Changes to a nanobody against a putative Flavobacteriaceae endonuclease

Target, a putative endonuclease from Flavobacteriaceae (possibly one domain of it): MHFLYIIYSAKADKYYTGESNDVPARIKLHNSHRFLKAFTKAASDWKIKLIFKCENKTDAVFLERYIKRMKSRKFIQKIIERPDILEEILSTR

Starting nanobody, numbered sequentially along the chain: QLQLVESGGGLVQAGGSMRLSCAASRNYIPDENGWHRQAPGKQRELVAKIDLWGAEYADSVKGRFTISRDNTKNTVYLQMNSLKVEDTAVYYCAARGFAKTDYYWGQGTQVTVSS

The two are predicted to dock like this:
Amino acid sequence: MHFLYIIYSAKADKYYTGESNDVPARIKLHNSHRFLKAFTKAASDWKIKLIFKCENKTDAVFLERYIKRMKSRKFIQKIIERPDILEEILSTR
Amino acid sequence: QLQLVESGGGLVQAGGSMRLSCAASRNYIPDENGWHRQAPGKQRELVAKIDLWGAEYADSVKGRFTISRDNTKNTVYLQMNSLKVEDTAVYYCAARGFAKTDYYWGQGTQVTVSS
Repeated sequence: MHFLYIIYSAKADKYYTGESNDVPARIKLHNSHRFLKAFTKAASDWKIKLIFKCENKTDAVFLERYIKRMKSRKFIQKIIERPDILEEILSTR
Repeated sequence: QLQLVESGGGLVQAGGSMRLSCAASRNYIPDENGWHRQAPGKQRELVAKIDLWGAEYADSVKGRFTISRDNTKNTVYLQMNSLKVEDTAVYYCAARGFAKTDYYWGQGTQVTVSS
């Protein structure tokens, strides 16, 4: 069981997309700056906007890469508004 | 669109126990799950809620009811012990997404406690 997540910092006004088998623990690490090289180090107010359950890590990593390659704030906002887009992406892979 | 389906309701004697289940139809995990109830002629009231950080209960059910969540089955449970006649109601499962306008209800399941 693996998850795709999207978090947002109001202070930085930025979204971040990641994957994890334990999203609460991962968000805690982002907000405590335990990730030395993480993009999220710029802020400590990261809040969850989406958690999407994947059957396996491969699917979660695929979605993460897909979203990151788009480099689109509007696309991220669209996914948050309509998470079914993620199922559509997986089904047409 | 998230769909919620309750099960496990029915008739039980006072002092008895019952477990309600609420299954979700989609793969996204809500921020918060909850159980509400509505007795005839009364307003719907919160019974219990659970999020990633913990659970909260109405005073009238503390110590008797337990909410839990199984993310592997996309299912939320309400374990009801030491049931009283005043617990008789239609019980509704609810979920709130991370977007604040994103709120979902089940169809409800009847719980009837007889003395």

Every structure and every effect on binding described here was computed, not measured in an experiment.

Mutant 1. The starting nanobody, serving as the first parent, received G97R in CDR3, where Gly97 had no stable contact with the target. Introducing G97R was predicted to raise binding greatly, and this mutant became the parent. Arg97 hydrogen-bonded to the backbone of target Ile80 and Glu81 and lay against Pro83. Elsewhere, binder Lys100 gained a salt bridge to target Glu81, while binder Arg26 and Ala99 settled against target Asp84 and Lys49, respectively. The long arginine probably bridged a gap and steadied the surrounding loop.

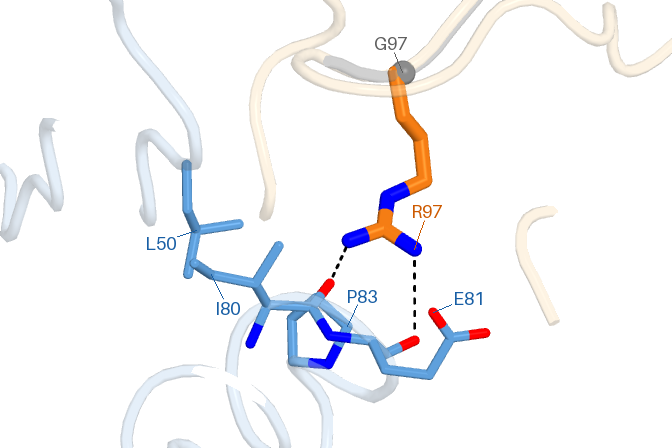
G97R, with the old residue in gray, the new side chain in orange and target Leu50, Ile80, Glu81 and Pro83 in blue. These views use one predicted model apiece and draw its polar contacts as dashes; some don't hold up in repeat predictions, and the text doesn't count them.

Mutant 2. N27I in CDR1 was combined with W53V in CDR2. Asn27 had rested against target Phe52 and Lys53, sharing a backbone hydrogen bond with the latter, and Trp53 had covered target Pro24 and Lys28. As I read the prediction, the pair was a large loss for binding. The mutant could not be placed reliably on the target. Losing either a small polar group or a broad aromatic surface might have mattered, but the two effects could not be separated.

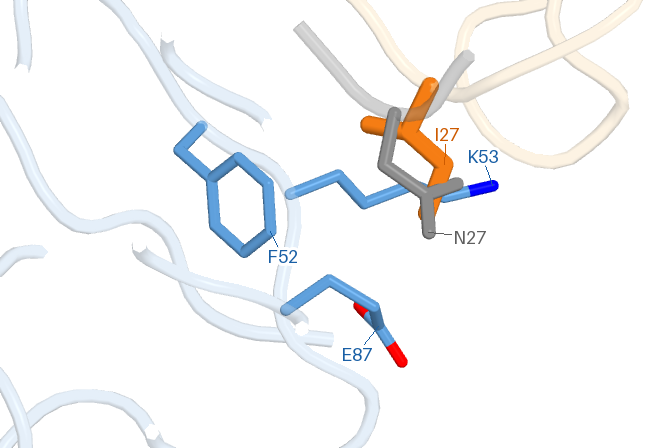
N27I, overlaid on the parent's pose, with target Phe52, Lys53 and Glu87.

Mutant 3. L52V shortened a CDR2 leucine that had touched target Pro24. The predicted effect of L52V on binding went down as unfavorable. Val52 still met Pro24, so no lost partner explained the result. Valine branches closer to the backbone and has less reach, which may have made for a looser fit against the proline ring.

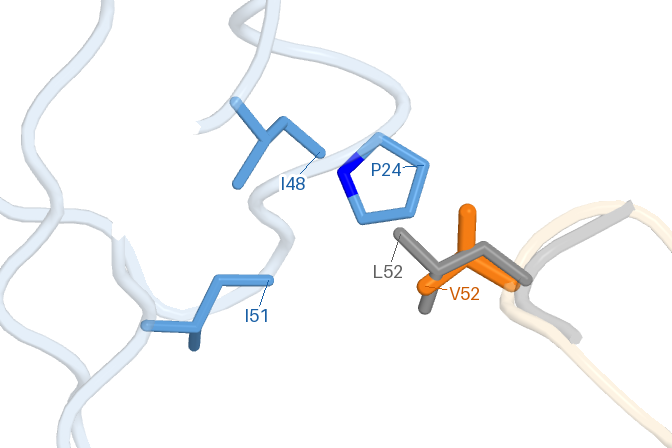
L52V with target Pro24, Ile48 and Ile51.

Mutant 4. N27Y was paired with K100T in CDR3. Asn27 had lain against target Phe52 and Lys53, and Lys100 had formed the salt bridge to target Glu81. Introducing both was predicted to lower binding sharply. Tyr27 kept the backbone bond and the Phe52 contact, but leaned on and hydrogen-bonded to target Glu87 instead of packing against Lys53. Thr100 found no lasting partner, and binder Arg26 and Ala99 lost their packing. Either change could have contributed.

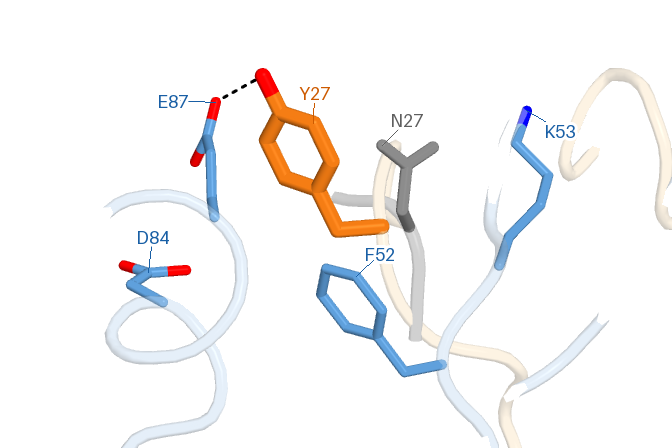
N27Y with target Phe52, Lys53, Asp84 and Glu87.

Mutant 5. N27W and K100H replaced the same residues, the asparagine beside target Phe52 and Lys53 and the lysine paired with target Glu81. To my eye, the modelled result was a heavy loss for binding. Trp27 made the same contacts as tyrosine had, His100 made no consistent ones, and binder Arg26 lost both its packing and its salt bridge with target Asp84. A bulky ring at position 27 may have displaced its neighbor, though the missing Glu81 bridge could also have counted.

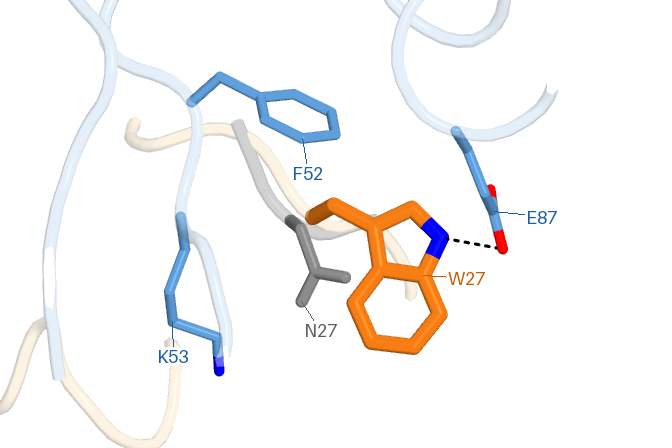
N27W with target Phe52, Lys53 and Glu87.

Mutant 6. F98E put an acid in CDR3 where Phe98 had nestled against target Ile48, Lys49 and Ile51. The prediction listed its effect on binding as strongly unfavorable. No dependable bound arrangement emerged. A carboxylate is costly to strip of water, and a patch built around two isoleucines probably offered little in return.

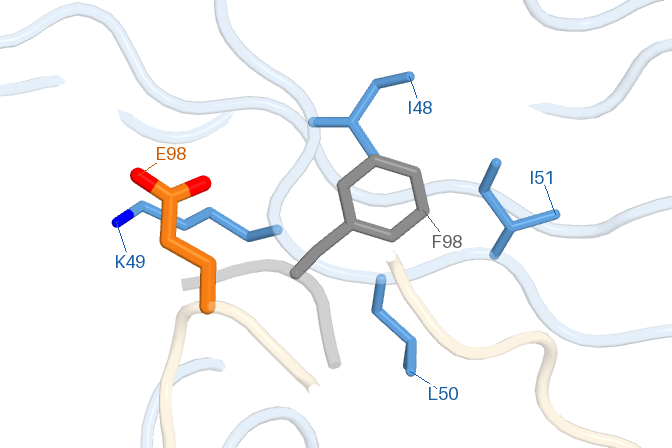
F98E with target Ile48, Lys49, Leu50 and Ile51.

Mutant 7. F98V exchanged the same ring, on target Ile48, Lys49 and Ile51, for a small hydrophobic side chain. Introducing F98V was expected to lower binding severely. The nanobody's position was again uncertain. Taken with F98E, this suggested that being nonpolar was not enough, and that the patch called for the size or flat face of phenylalanine.

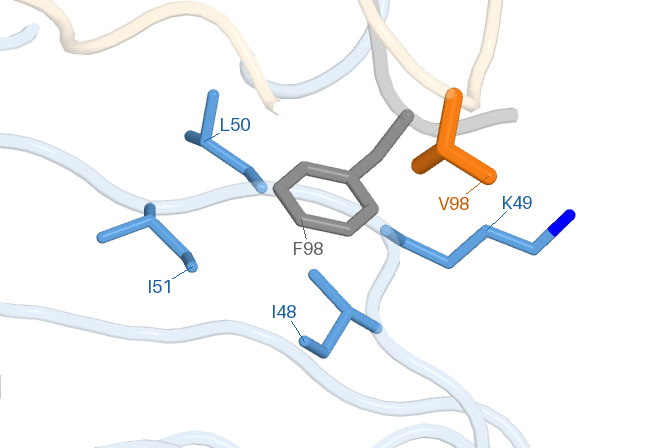
F98V with target Ile48, Lys49, Leu50 and Ile51.

Mutant 8. W53Y and K100R altered the tryptophan on target Pro24 and Lys28 and the lysine bridged to target Glu81. The way I saw the prediction, the pair was close to a non-event for binding, and the parent was retained. Tyr53 had no stable contact, and Arg100 only grazed Glu81. The original contacts were therefore probably dispensable, at least when similar side chains stood in.

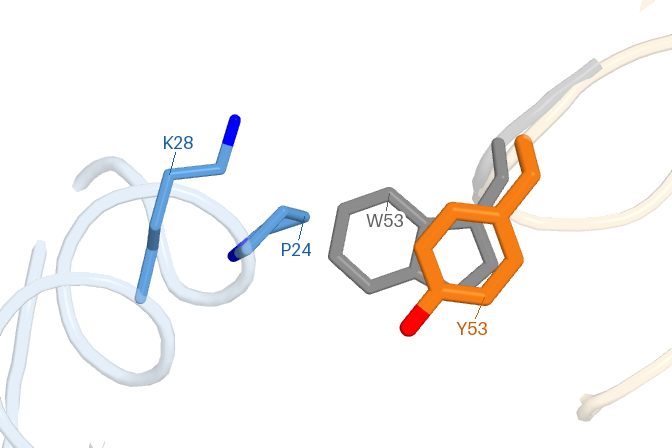
W53Y with target Pro24 and Lys28.

Mutant 9. N27Y was made alone, at the asparagine that touched target Phe52 and Lys53. Its computed effect on binding came out as strongly unfavorable. Tyr27 again kept the backbone bond and reached target Glu87, but binder Arg26 let go of target Asp84, and binder Arg97 lost its bond to the target's Glu81 backbone. Tyrosine thus did harm without any change at position 100, probably because accommodating the ring disturbed contacts in both CDR1 and CDR3.

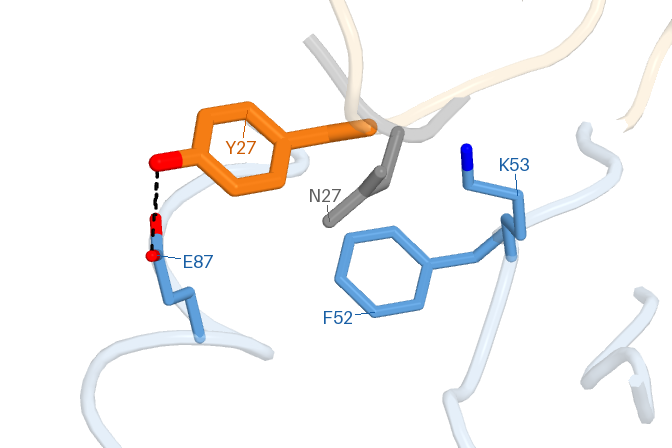
N27Y with target Phe52, Lys53 and Glu87.

Mutant 10. I29L in CDR1 came with K100L. Ile29 had sat against target Phe3 and Ile51, with a backbone hydrogen bond to Ile51, and Lys100 had paired with target Glu81. Introducing the two leucines was predicted to lower binding. Leu29 kept the isoleucine's contacts and binder Tyr28 gained one with target Phe52, but Leu100 did not engage the target. The lost salt bridge was one possible cause, and the altered branching at position 29 another.

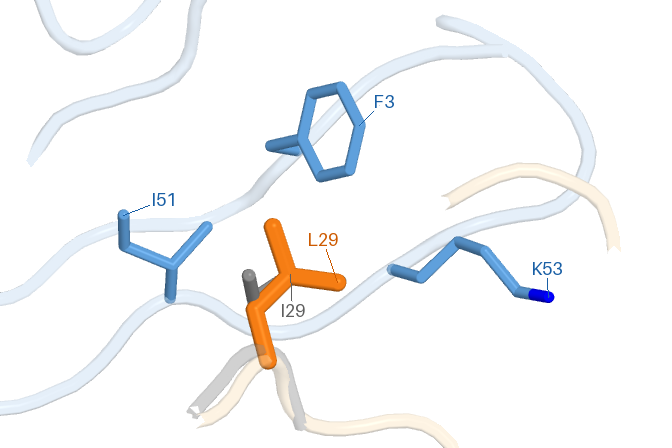
I29L with target Phe3, Ile51 and Lys53.

Mutant 11. G54K added a charged side chain in CDR2, where Gly54 had made no lasting contact. In my reading, G54K was a predicted gain for binding, and the mutant, carrying G97R and G54K, became the parent. Lys54 made no lasting contact either, so direct interactions did not explain the gain. Replacing glycine may have stiffened the loop, or the charge may have acted at a distance.

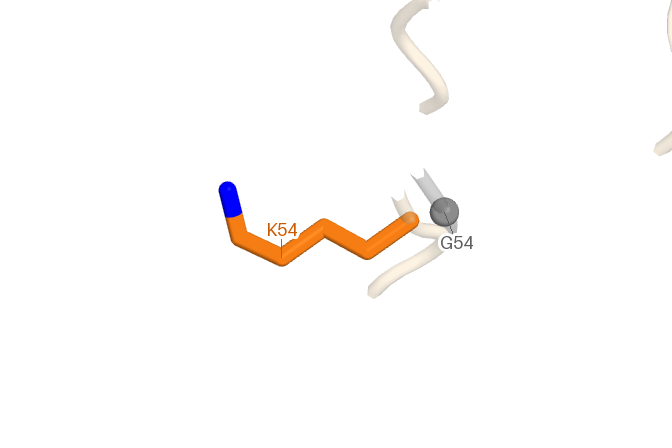
G54K, with no target residue near enough to be drawn.

Mutant 12. I29L was made alone in the new parent, at the isoleucine held against target Phe3 and Ile51. The prediction listed its effect on binding as strongly unfavorable. No trustworthy placement was found, leaving no contacts to interpret. Leucine differs from isoleucine only in where it branches, so this part of CDR1 appeared sensitive to shape in this setting.

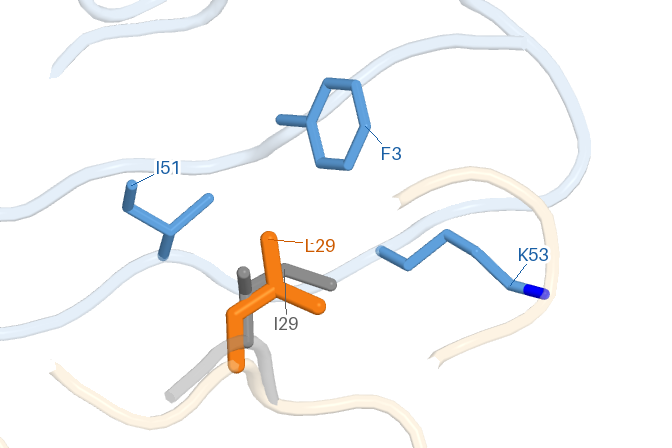
I29L with target Phe3, Ile51 and Lys53.

Mutant 13. N27D turned an amide into an acid. In this parent, Asn27 hydrogen-bonded to target Glu87 in addition to its contacts with Phe52 and Lys53. Introducing N27D was predicted to lower binding greatly. Asp27 kept the backbone bond and formed a salt bridge with Lys53, but left Phe52 and brought its negative charge close to Glu87. Binder Trp53 also slipped off target Lys28. Trading a hydrogen bond for repulsion probably outweighed the new bridge.

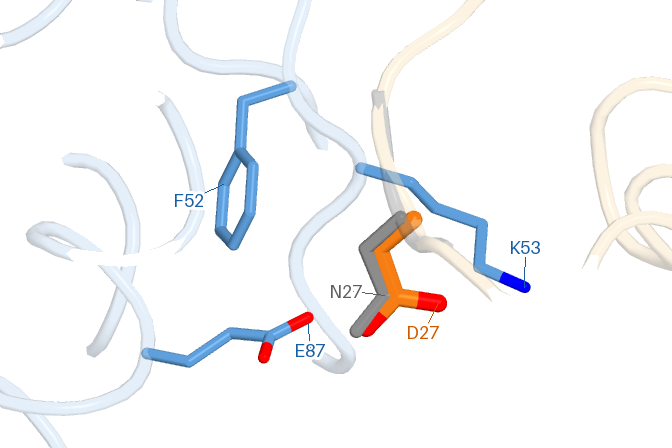
N27D with target Phe52, Lys53 and Glu87.

Mutant 14. I29F and R97V were made together. Ile29 had touched target Phe3 and Ile51, while Arg97 had engaged target Pro83 and the backbone of Ile80 and Glu81. As I saw it, the computed outcome was a major loss for binding. The complex could not be modelled with confidence. Phenylalanine may have crowded its site, and valine's side chain cannot donate hydrogen bonds, but neither change was isolated.

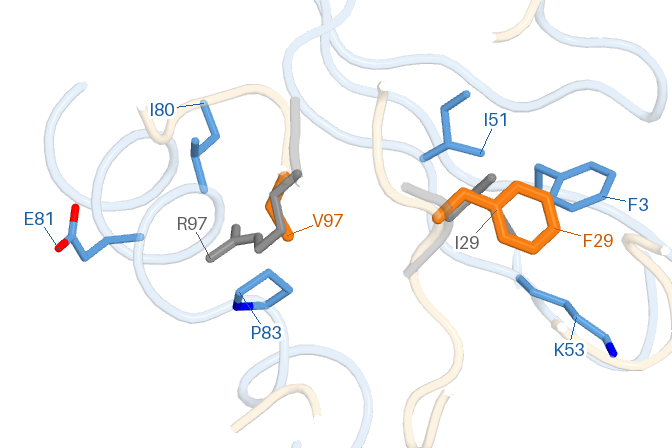
I29F and R97V with target Phe3, Ile51, Lys53, Ile80, Glu81 and Pro83.

Mutant 15. I29L was combined with N33M, also in CDR1. Ile29 had rested on target Phe3 and Ile51, whereas Asn33 had no regular target partner. The pair's predicted effect on binding went down as favorable, and both changes joined the parent. Leu29 preserved the packing and the backbone bond, binder Tyr28 gained contact with target Phe52, and Met33 made no stable target contact. Only N33M distinguished this mutant from mutant 12, so methionine made the difference when leucine was present, perhaps by supporting the loop from within the nanobody. Its effect alone was not examined.

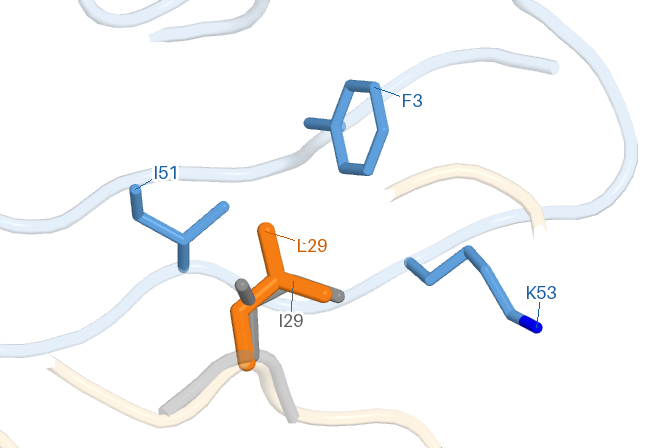
I29L with target Phe3, Ile51 and Lys53.

Mutant 16. N27D was made in the updated parent, where Asn27 still touched target Phe52 and Lys53 and hydrogen-bonded to Glu87. Introducing it here was expected to lower binding steeply. Asp27 kept the packing on Phe52 and Lys53 and the backbone bond, and added a salt bridge to Lys53, yet again sat near Glu87. With nothing lost elsewhere, the replacement of a hydrogen bond by like charges became the more persuasive explanation.

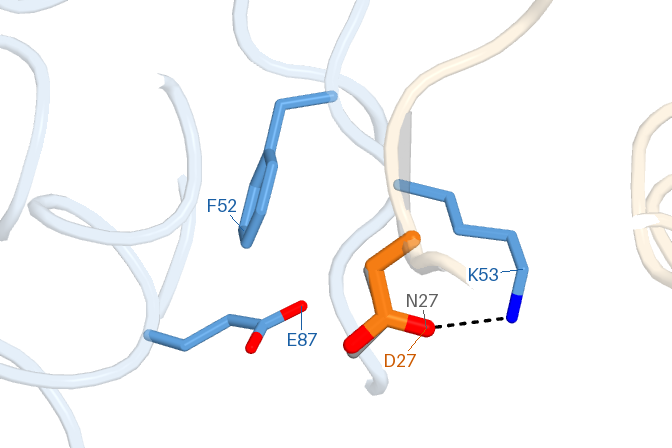
N27D with target Phe52, Lys53 and Glu87.

Mutant 17. R97I replaced the arginine that lay on target Pro83 and bonded to the backbone of Ile80 and Glu81. By my reading, R97I was a predicted loss for binding. Ile97 had no persistent contact, and binder Tyr28 came away from target Leu50 and Phe52. Like the original glycine, isoleucine probably lacked the reach and the hydrogen-bond donors to use this site.

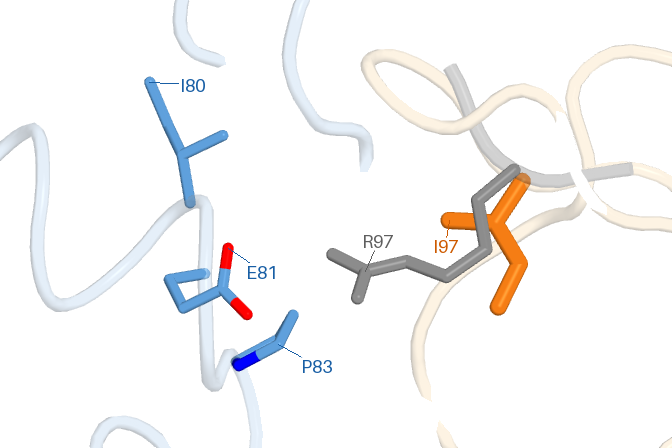
R97I with target Ile80, Glu81 and Pro83.

The best design overall was mutant 15, carrying I29L, N33M, G54K and G97R. Its interface was modelled with confidence, and it was predicted to bind far better than the starting nanobody.

Its sequence: QLQLVESGGGLVQAGGSMRLSCAASRNYLPDEMGWHRQAPGKQRELVAKIDLWKAEYADSVKGRFTISRDNTKNTVYLQMNSLKVEDTAVYYCAARRFAKTDYYWGQGTQVTVSS

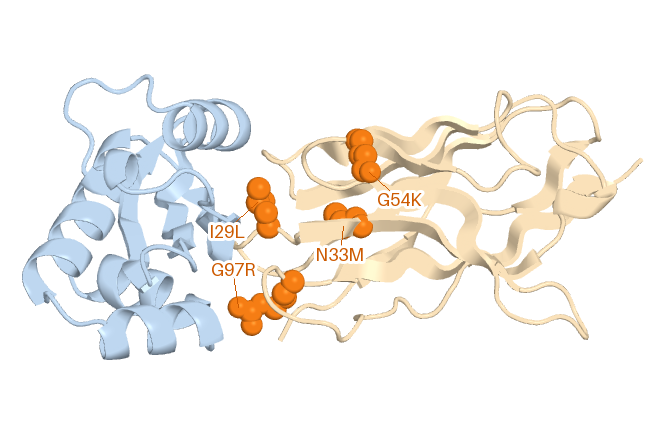
The whole final complex, with the target in pale blue, the nanobody in pale orange and the side chains that differ from the start as orange spheres.

The predictions favored a binder that laid CDR1 along the target strand, with backbone hydrogen bonds from binder positions 27 and 29 to target Lys53 and Ile51. Position 27 did best as a small, neutral asparagine able to bond to target Glu87. Position 29 suited an aliphatic side chain against target Phe3 and Ile51, either isoleucine or, when accompanied by Met33, leucine. Binder Arg26 paired with target Asp84, and binder Tyr28 covered target Leu50, Phe52 and Pro83, although neither was varied.

In CDR3, the predictions favored arginine at 97 to reach the target backbone at Ile80 and Glu81, and phenylalanine at 98 to cover target Ile48, Lys49 and Ile51. In CDR2, they preferred leucine to valine at 52 and lysine to glycine at 54, while binder Trp53 and Lys100 tolerated a joint conservative replacement. They argued against a large ring or an acid at 27, leucine at 29 without Met33, a short nonpolar residue at 97, and a small or acidic one at 98.